# Side-chain replacements in a nanobody against a TetR-type protein

Target, an HTH TetR-type domain-containing protein from Bacillales: MSPRVSKEHLKQRRADILEAARQVFIEHGYEHTTMKHVMEAADVSRGGLYQYFSNKEDLFEALLEEGLTEETEDSLEKVESYWSLLMQLLFGEDGSPDTEMDPLAPSKLEFFITGRNDERRRAYGEKRYEMGLRIYDDLIKRGQKSGEFSDRYDSELVARSIITFIDGLALDHAILPDEKVKLKEQSALFVDYLKMALDVSSS

Starting nanobody: QVQLQESGGGLVEAGGSLRLSCLGSGLLSRFLSVGWFRQAPGKEREFVASISFLSGRINYADSVKGRFTISRDNAKNTVYLQMSSLKPEDTAVYYCAGRRRSGERVWGQGTQVTVSS

The site combines hydrophobic helical residues of the target, including L89, L90, F91, I135 and Y136, with an acidic loop containing E93 and E100. The nanobody's CDR2 reaches into the hydrophobic patch, while its R99 and R105 form salt bridges with target E93. Numbering is sequential along each chain, not by an antibody scheme.

All structures and outcomes here are model predictions, untested by experiment. Each design makes replacements in the nanobody and is compared with the parent sequence, the best one so far.

## F53Y and L54I

Are F53Y and L54I neutral as far as binding goes? Yes, they are predicted to be about neutral, and neither is kept. CDR2 position 53 makes no lasting contact with either ring. I54 retains leucine's contacts with target L89, I135 and Y136, losing only G132, so the patch seems to tolerate a different branching pattern.

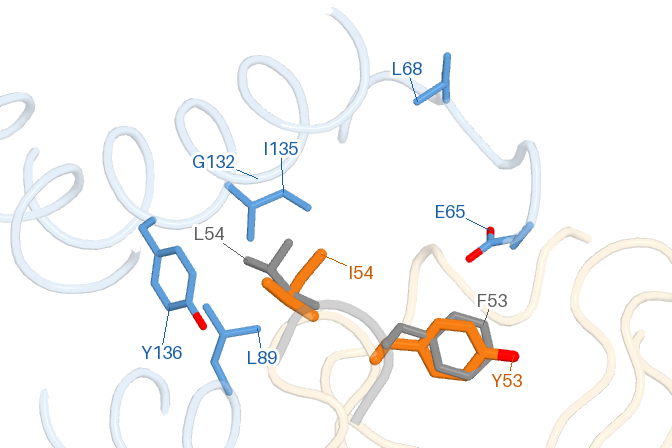
L54I and F53Y near target L89, G132, I135 and Y136, with old side chains in gray, new ones in orange and target residues in blue. Here and below, any dashes link polar atoms that lie close in one sampled model; the text goes by what most predictions agree on, which may be fewer bonds.

## S50A and S52Y

Do S50A and S52Y disrupt association with the target? Yes, predicted association suffers, and both are dropped. In the parent's CDR2, S50 grazes target E93 and S52 hydrogen-bonds to the backbone of target L89. The new design has no reliable placement. Tyrosine may be too large here, but its effect cannot be separated from alanine's.

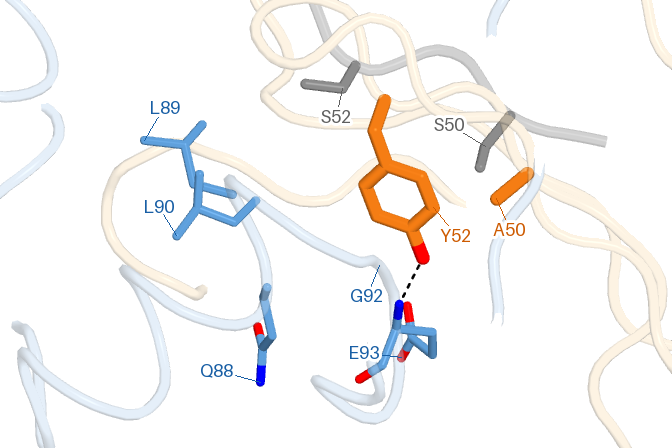
S52Y and S50A beside target L89, G92 and E93.

## L54M and I58D

Do L54M and I58D undermine what the parent sequence does well? Yes, the prediction is worse, so neither is kept. Nanobody L54 sits in the hydrophobic patch, and I58 pairs backbone to backbone with target E100. The new complex is too uncertain to interpret, though aspartate beside an acidic loop could be repelled.

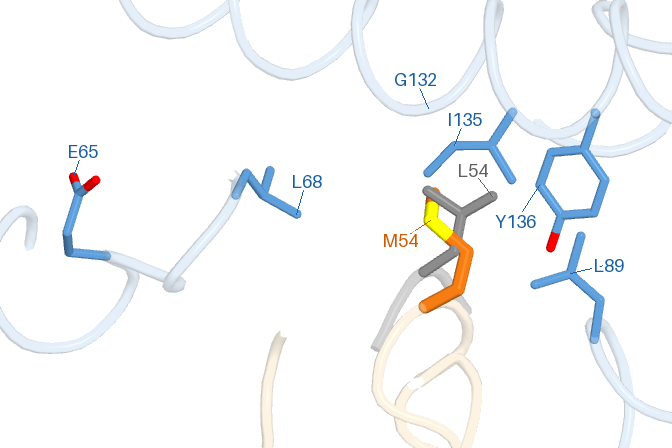
L54M among target L89, G132, I135 and Y136.

## L54F and R57Y

Are L54F and R57Y neutral for binding? Yes, roughly so in the model, and the parent stays. F54 keeps target L89 and I135, trading G132 and Y136 for L68. In CDR2, R57 lies against target F91 and T99 and hydrogen-bonds to T99 and S187. Y57 loses the T99 bond but adds packing with target L90, M101 and L169, for no net gain in this pairing.

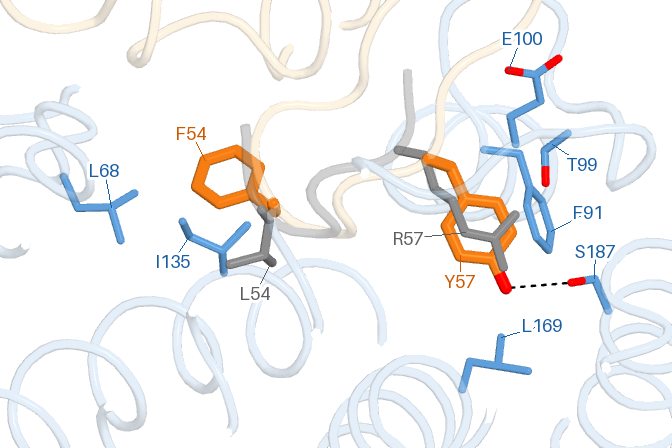
R57Y and L54F with target L68, F91, T99, I135, L169 and S187.

## S55F and R105Q

Do S55F and R105Q disrupt association? Yes, it is predicted to weaken, and the pair is discarded. Phenylalanine cannot make the side-chain hydrogen bond that CDR2 serine can offer target L90's backbone, and glutamine in CDR3 cannot form a salt bridge with target E93. No dependable arrangement emerges to show which matters.

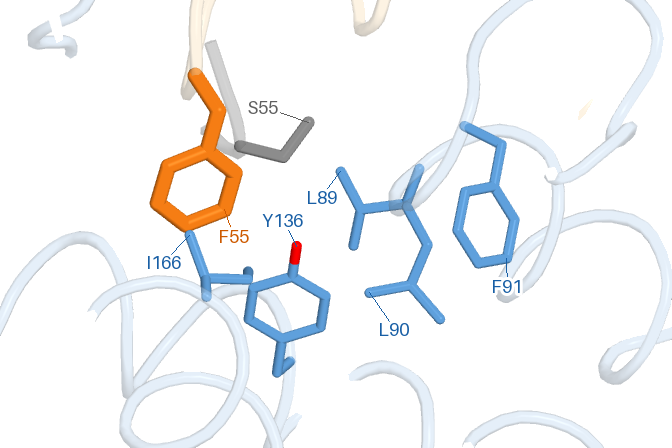
S55F near target L90, Y136 and I166.

## S50K

Does S50K undermine the parent's fit? Yes, predicted binding worsens, and serine stays. S50 only brushes target E93, and with lysine the model cannot place the nanobody convincingly. A positive charge might seem suited to this acidic loop, but there may be no room for a long side chain.

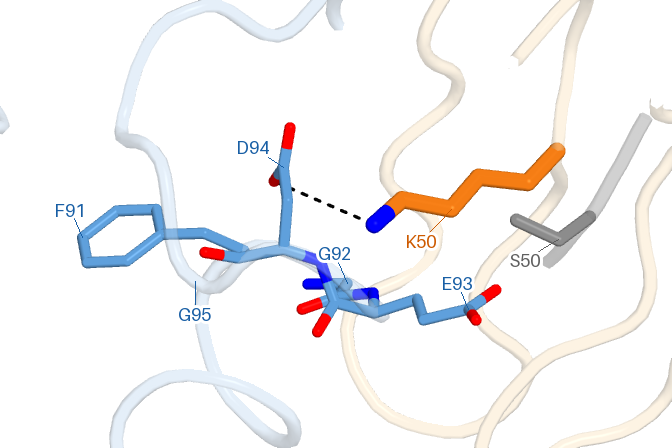
S50K beside target G92, E93 and D94.

## R57F

Is R57F neutral for binding? No, it is predicted to be highly beneficial, and it enters the parent sequence. F57 gives up arginine's hydrogen bonds, keeps target F91 and T99, and adds L90, M101 and L169. Nanobody N59 also gains a hydrogen bond to target D98's backbone.

A nonpolar ring probably suits this largely hydrophobic pocket better than a charge does. Y57 reaches the same residues without a gain, so either its hydroxyl or the accompanying L54F may offset the benefit.

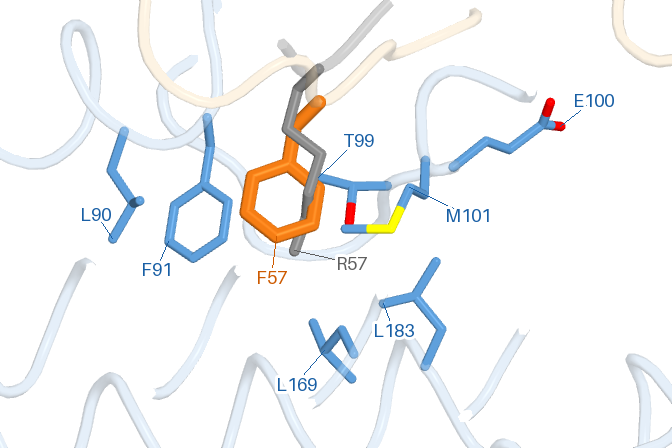
R57F among target L90, F91, T99, M101 and L169.

## S52A and I58L

Do S52A and I58L disrupt association? No, predicted association improves, and both are carried forward. A52 exchanges a hydrogen bond to target L89's backbone for contact with F91, plausibly suiting the nonpolar surroundings. L58 preserves isoleucine's backbone pairing and packing with target E100. The visible change is at 52, but neither replacement is tried alone.

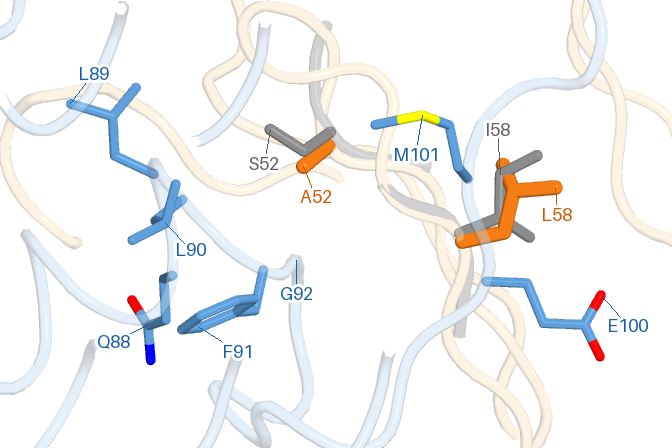
I58L and S52A with target L89, F91 and E100.

## S33T and L58I

Do S33T and L58I undermine the parent's strengths? No, the design is predicted to keep pace, and is not adopted. In CDR1, S33 touches target G92, and T33 adds packing and a hydrogen bond with E93. I58 keeps its backbone bond to target E100 but loses the packing, while nanobody R99 loses a backbone bond with target E93. Gains and losses may cancel.

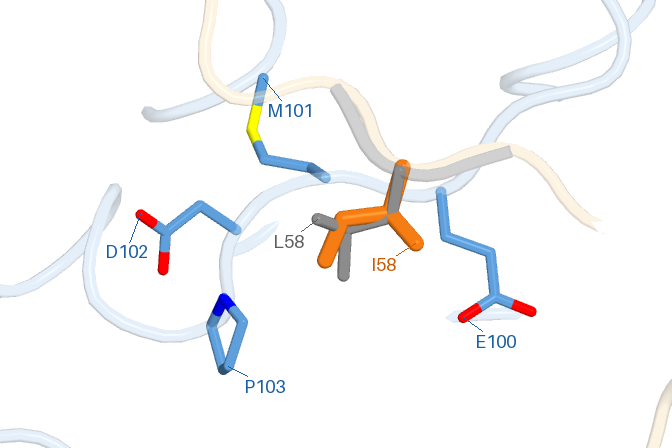
L58I beside target E100, M101 and D102.

## S50R and G56K

Are S50R and G56K neutral for binding? No, they are predicted to be strongly detrimental, and both are dropped. In the current parent's CDR2, S50 hydrogen-bonds to target E93's backbone, and G56 pairs with target D102's backbone. The new design has no credible docking. As with S50K, crowding is plausible, though G56K may contribute.

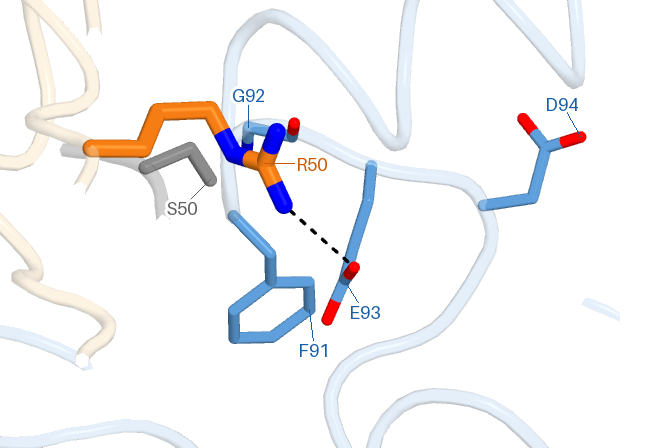
S50R near target G92, E93 and D94.

## L58M and N59R

Do L58M and N59R disrupt association? No, predicted association is essentially unaffected, and the parent stands. M58 keeps the contacts with target E100 and also touches D102. In CDR2, R59 forms salt bridges with target D94 and D98 but loses asparagine's bond to the S96 backbone. Nanobody F47 also loses target D94, and the added charge pairs bring no overall advantage.

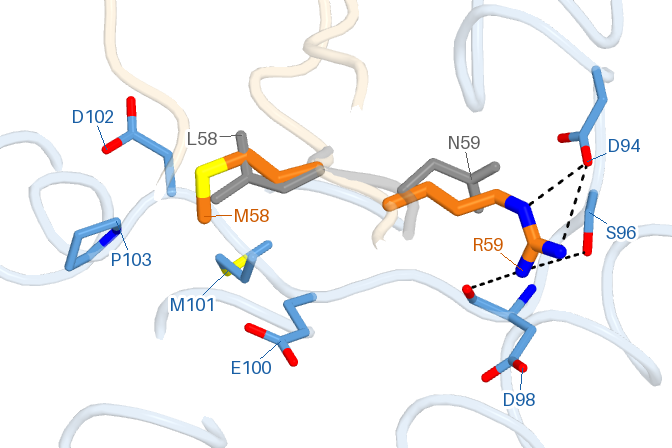
N59R and L58M along target D94, S96, D98, E100 and D102.

## G56K and R105G

Do G56K and R105G undermine the parent's interface? Yes, the prediction worsens, and neither is kept. K56 gains a salt bridge with target E66, but loses glycine's backbone bond to D102 and approaches the like-charged target R128. G105 abandons the salt bridge with target E93. Either replacement could be responsible.

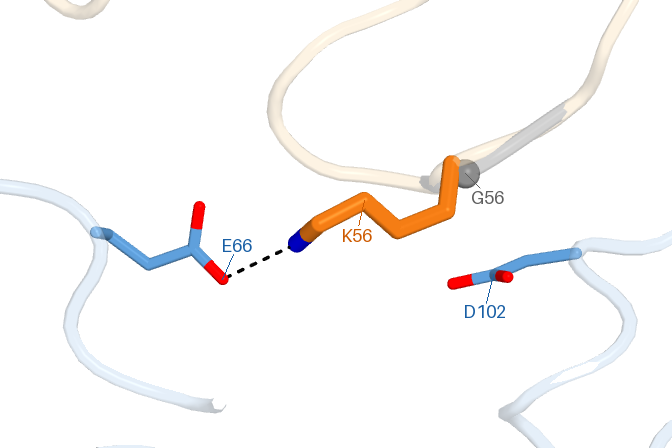
G56K with target E66 and D102.

## S55I and R100N

Are S55I and R100N neutral for binding? No, predicted binding is much worse, and both are discarded. I55 loses serine's hydrogen bond to target L90's backbone, while keeping L90 and I166 close and adding Y136. CDR3 position 100 only skims target L85 before and after. Nanobody F57 loses target L90, and L58 its packing with target E100, suggesting that bulk at 55 may unseat CDR2, although R100N cannot be excluded.

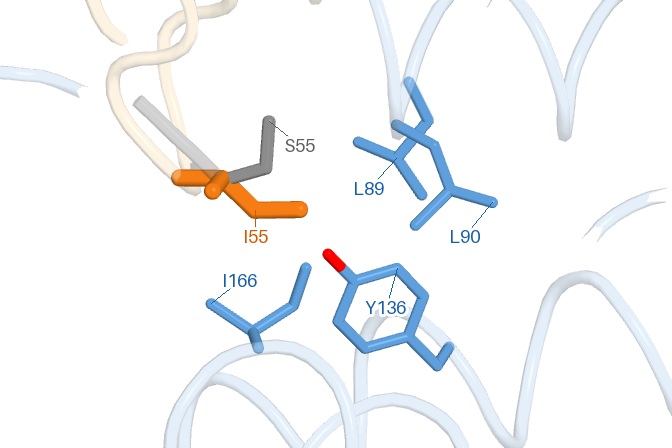
S55I among target L89, L90, Y136 and I166.

## S33T and A52T

Do S33T and A52T disrupt association? No, the model finds it about unchanged, and the parent stays. T33 adds target E93 to its contact with G92, and T52 rests against target F91 as alanine does. Both positions appear to accept a slightly larger side chain.

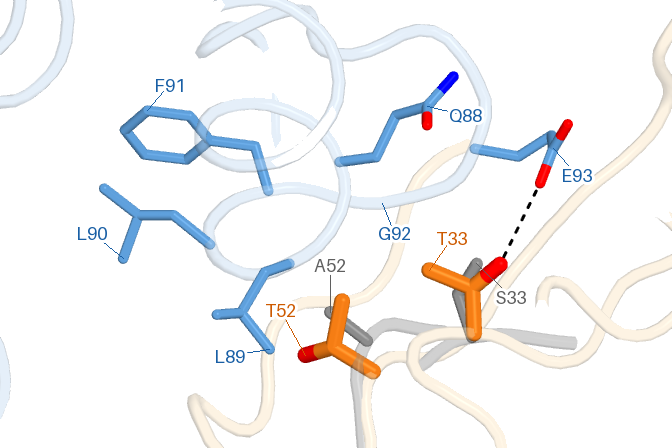
A52T and S33T with target F91, G92 and E93.

## S33K

Does S33K undermine the parent's fit? Yes, predicted binding falls sharply, and serine stays. Beyond serine's contact with target G92, K33 gains a salt bridge with E93 and hydrogen bonds to Q88 and the loop backbone. However, nanobody L32 loses target L85, F47 loses target D94, and S50 loses its bond to target E93's backbone. Since threonine is tolerated, lysine's length or charge probably disturbs its neighbors.

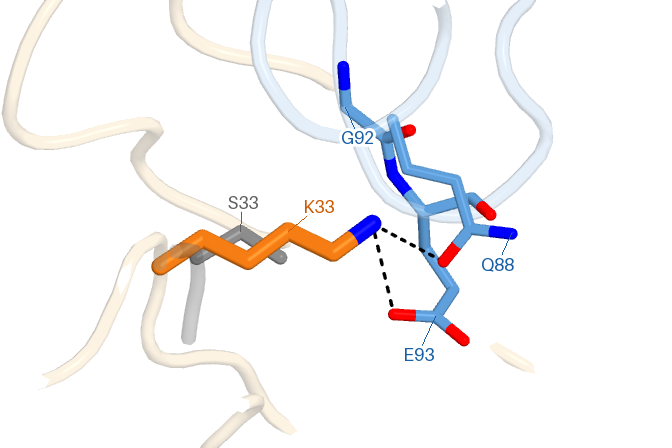
S33K beside target Q88, G92 and E93.

## L32M and R105Q

Are L32M and R105Q neutral for binding? No, they are predicted to be beneficial, and both are kept. In CDR1, M32 retains leucine's contacts with target L85 and L89 and adds Q88, perhaps through its flexible reach. Q105 trades the salt bridge with target E93 for a hydrogen bond, while nanobody R99 still supplies a countercharge. A few contacts lapse, including nanobody L54 with target L89. Credit cannot be divided, but this result makes S55F the likelier liability in the earlier R105Q pairing.

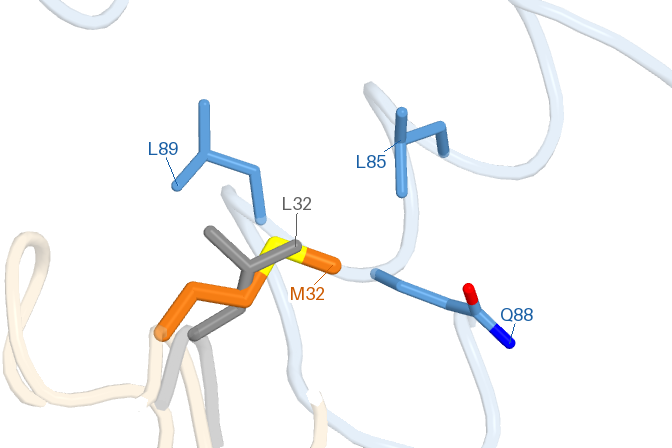
L32M against target L85, Q88 and L89.

## The resulting nanobody

The best design overall carries L32M, S52A, R57F, I58L and R105Q. It is predicted to bind far better than the start, with a confidently modelled interface.

Its sequence: QVQLQESGGGLVEAGGSLRLSCLGSGLLSRFMSVGWFRQAPGKEREFVASIAFLSGFLNYADSVKGRFTISRDNAKNTVYLQMSSLKPEDTAVYYCAGRRRSGEQVWGQGTQVTVSS

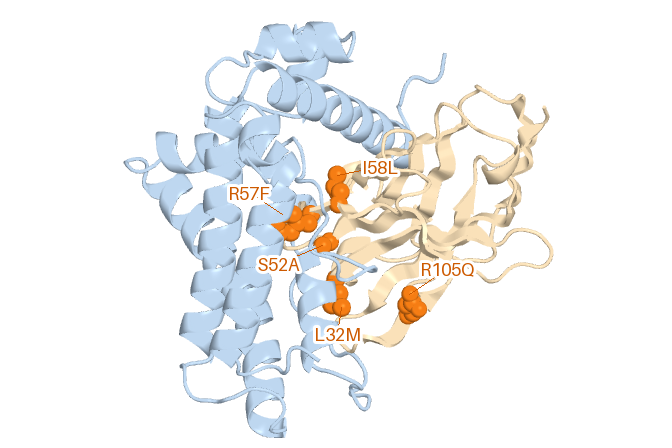
The whole final complex, with the target in pale blue, the nanobody in pale orange and side chains that differ from the start as orange spheres.

## What this target wants from a binder

The predictions favor a hydrophobic CDR2, above all phenylalanine at nanobody position 57, against target L90, F91, M101 and L169. They also favor a nonpolar residue at 54 beside target I135 and Y136, and alanine or threonine at 52 against target F91. Leucine, isoleucine and methionine at 58 all preserve backbone pairing with target E100. Methionine at 32, covering target L85, Q88 and L89, is favored together with glutamine at 105, which joins nanobody R99 in holding target E93.

Small residues are preferred where the nanobody meets the target's backbone: serine or threonine at 33, serine at 50 and 55, and glycine at 56. The predictions argue against lysine at 33 or 50. From paired replacements only, they also caution against arginine at 50, tyrosine at 52, bulk at 55, lysine at 56 and aspartate at 58. Although the site is acidic, no design that adds a positive charge improves predicted binding.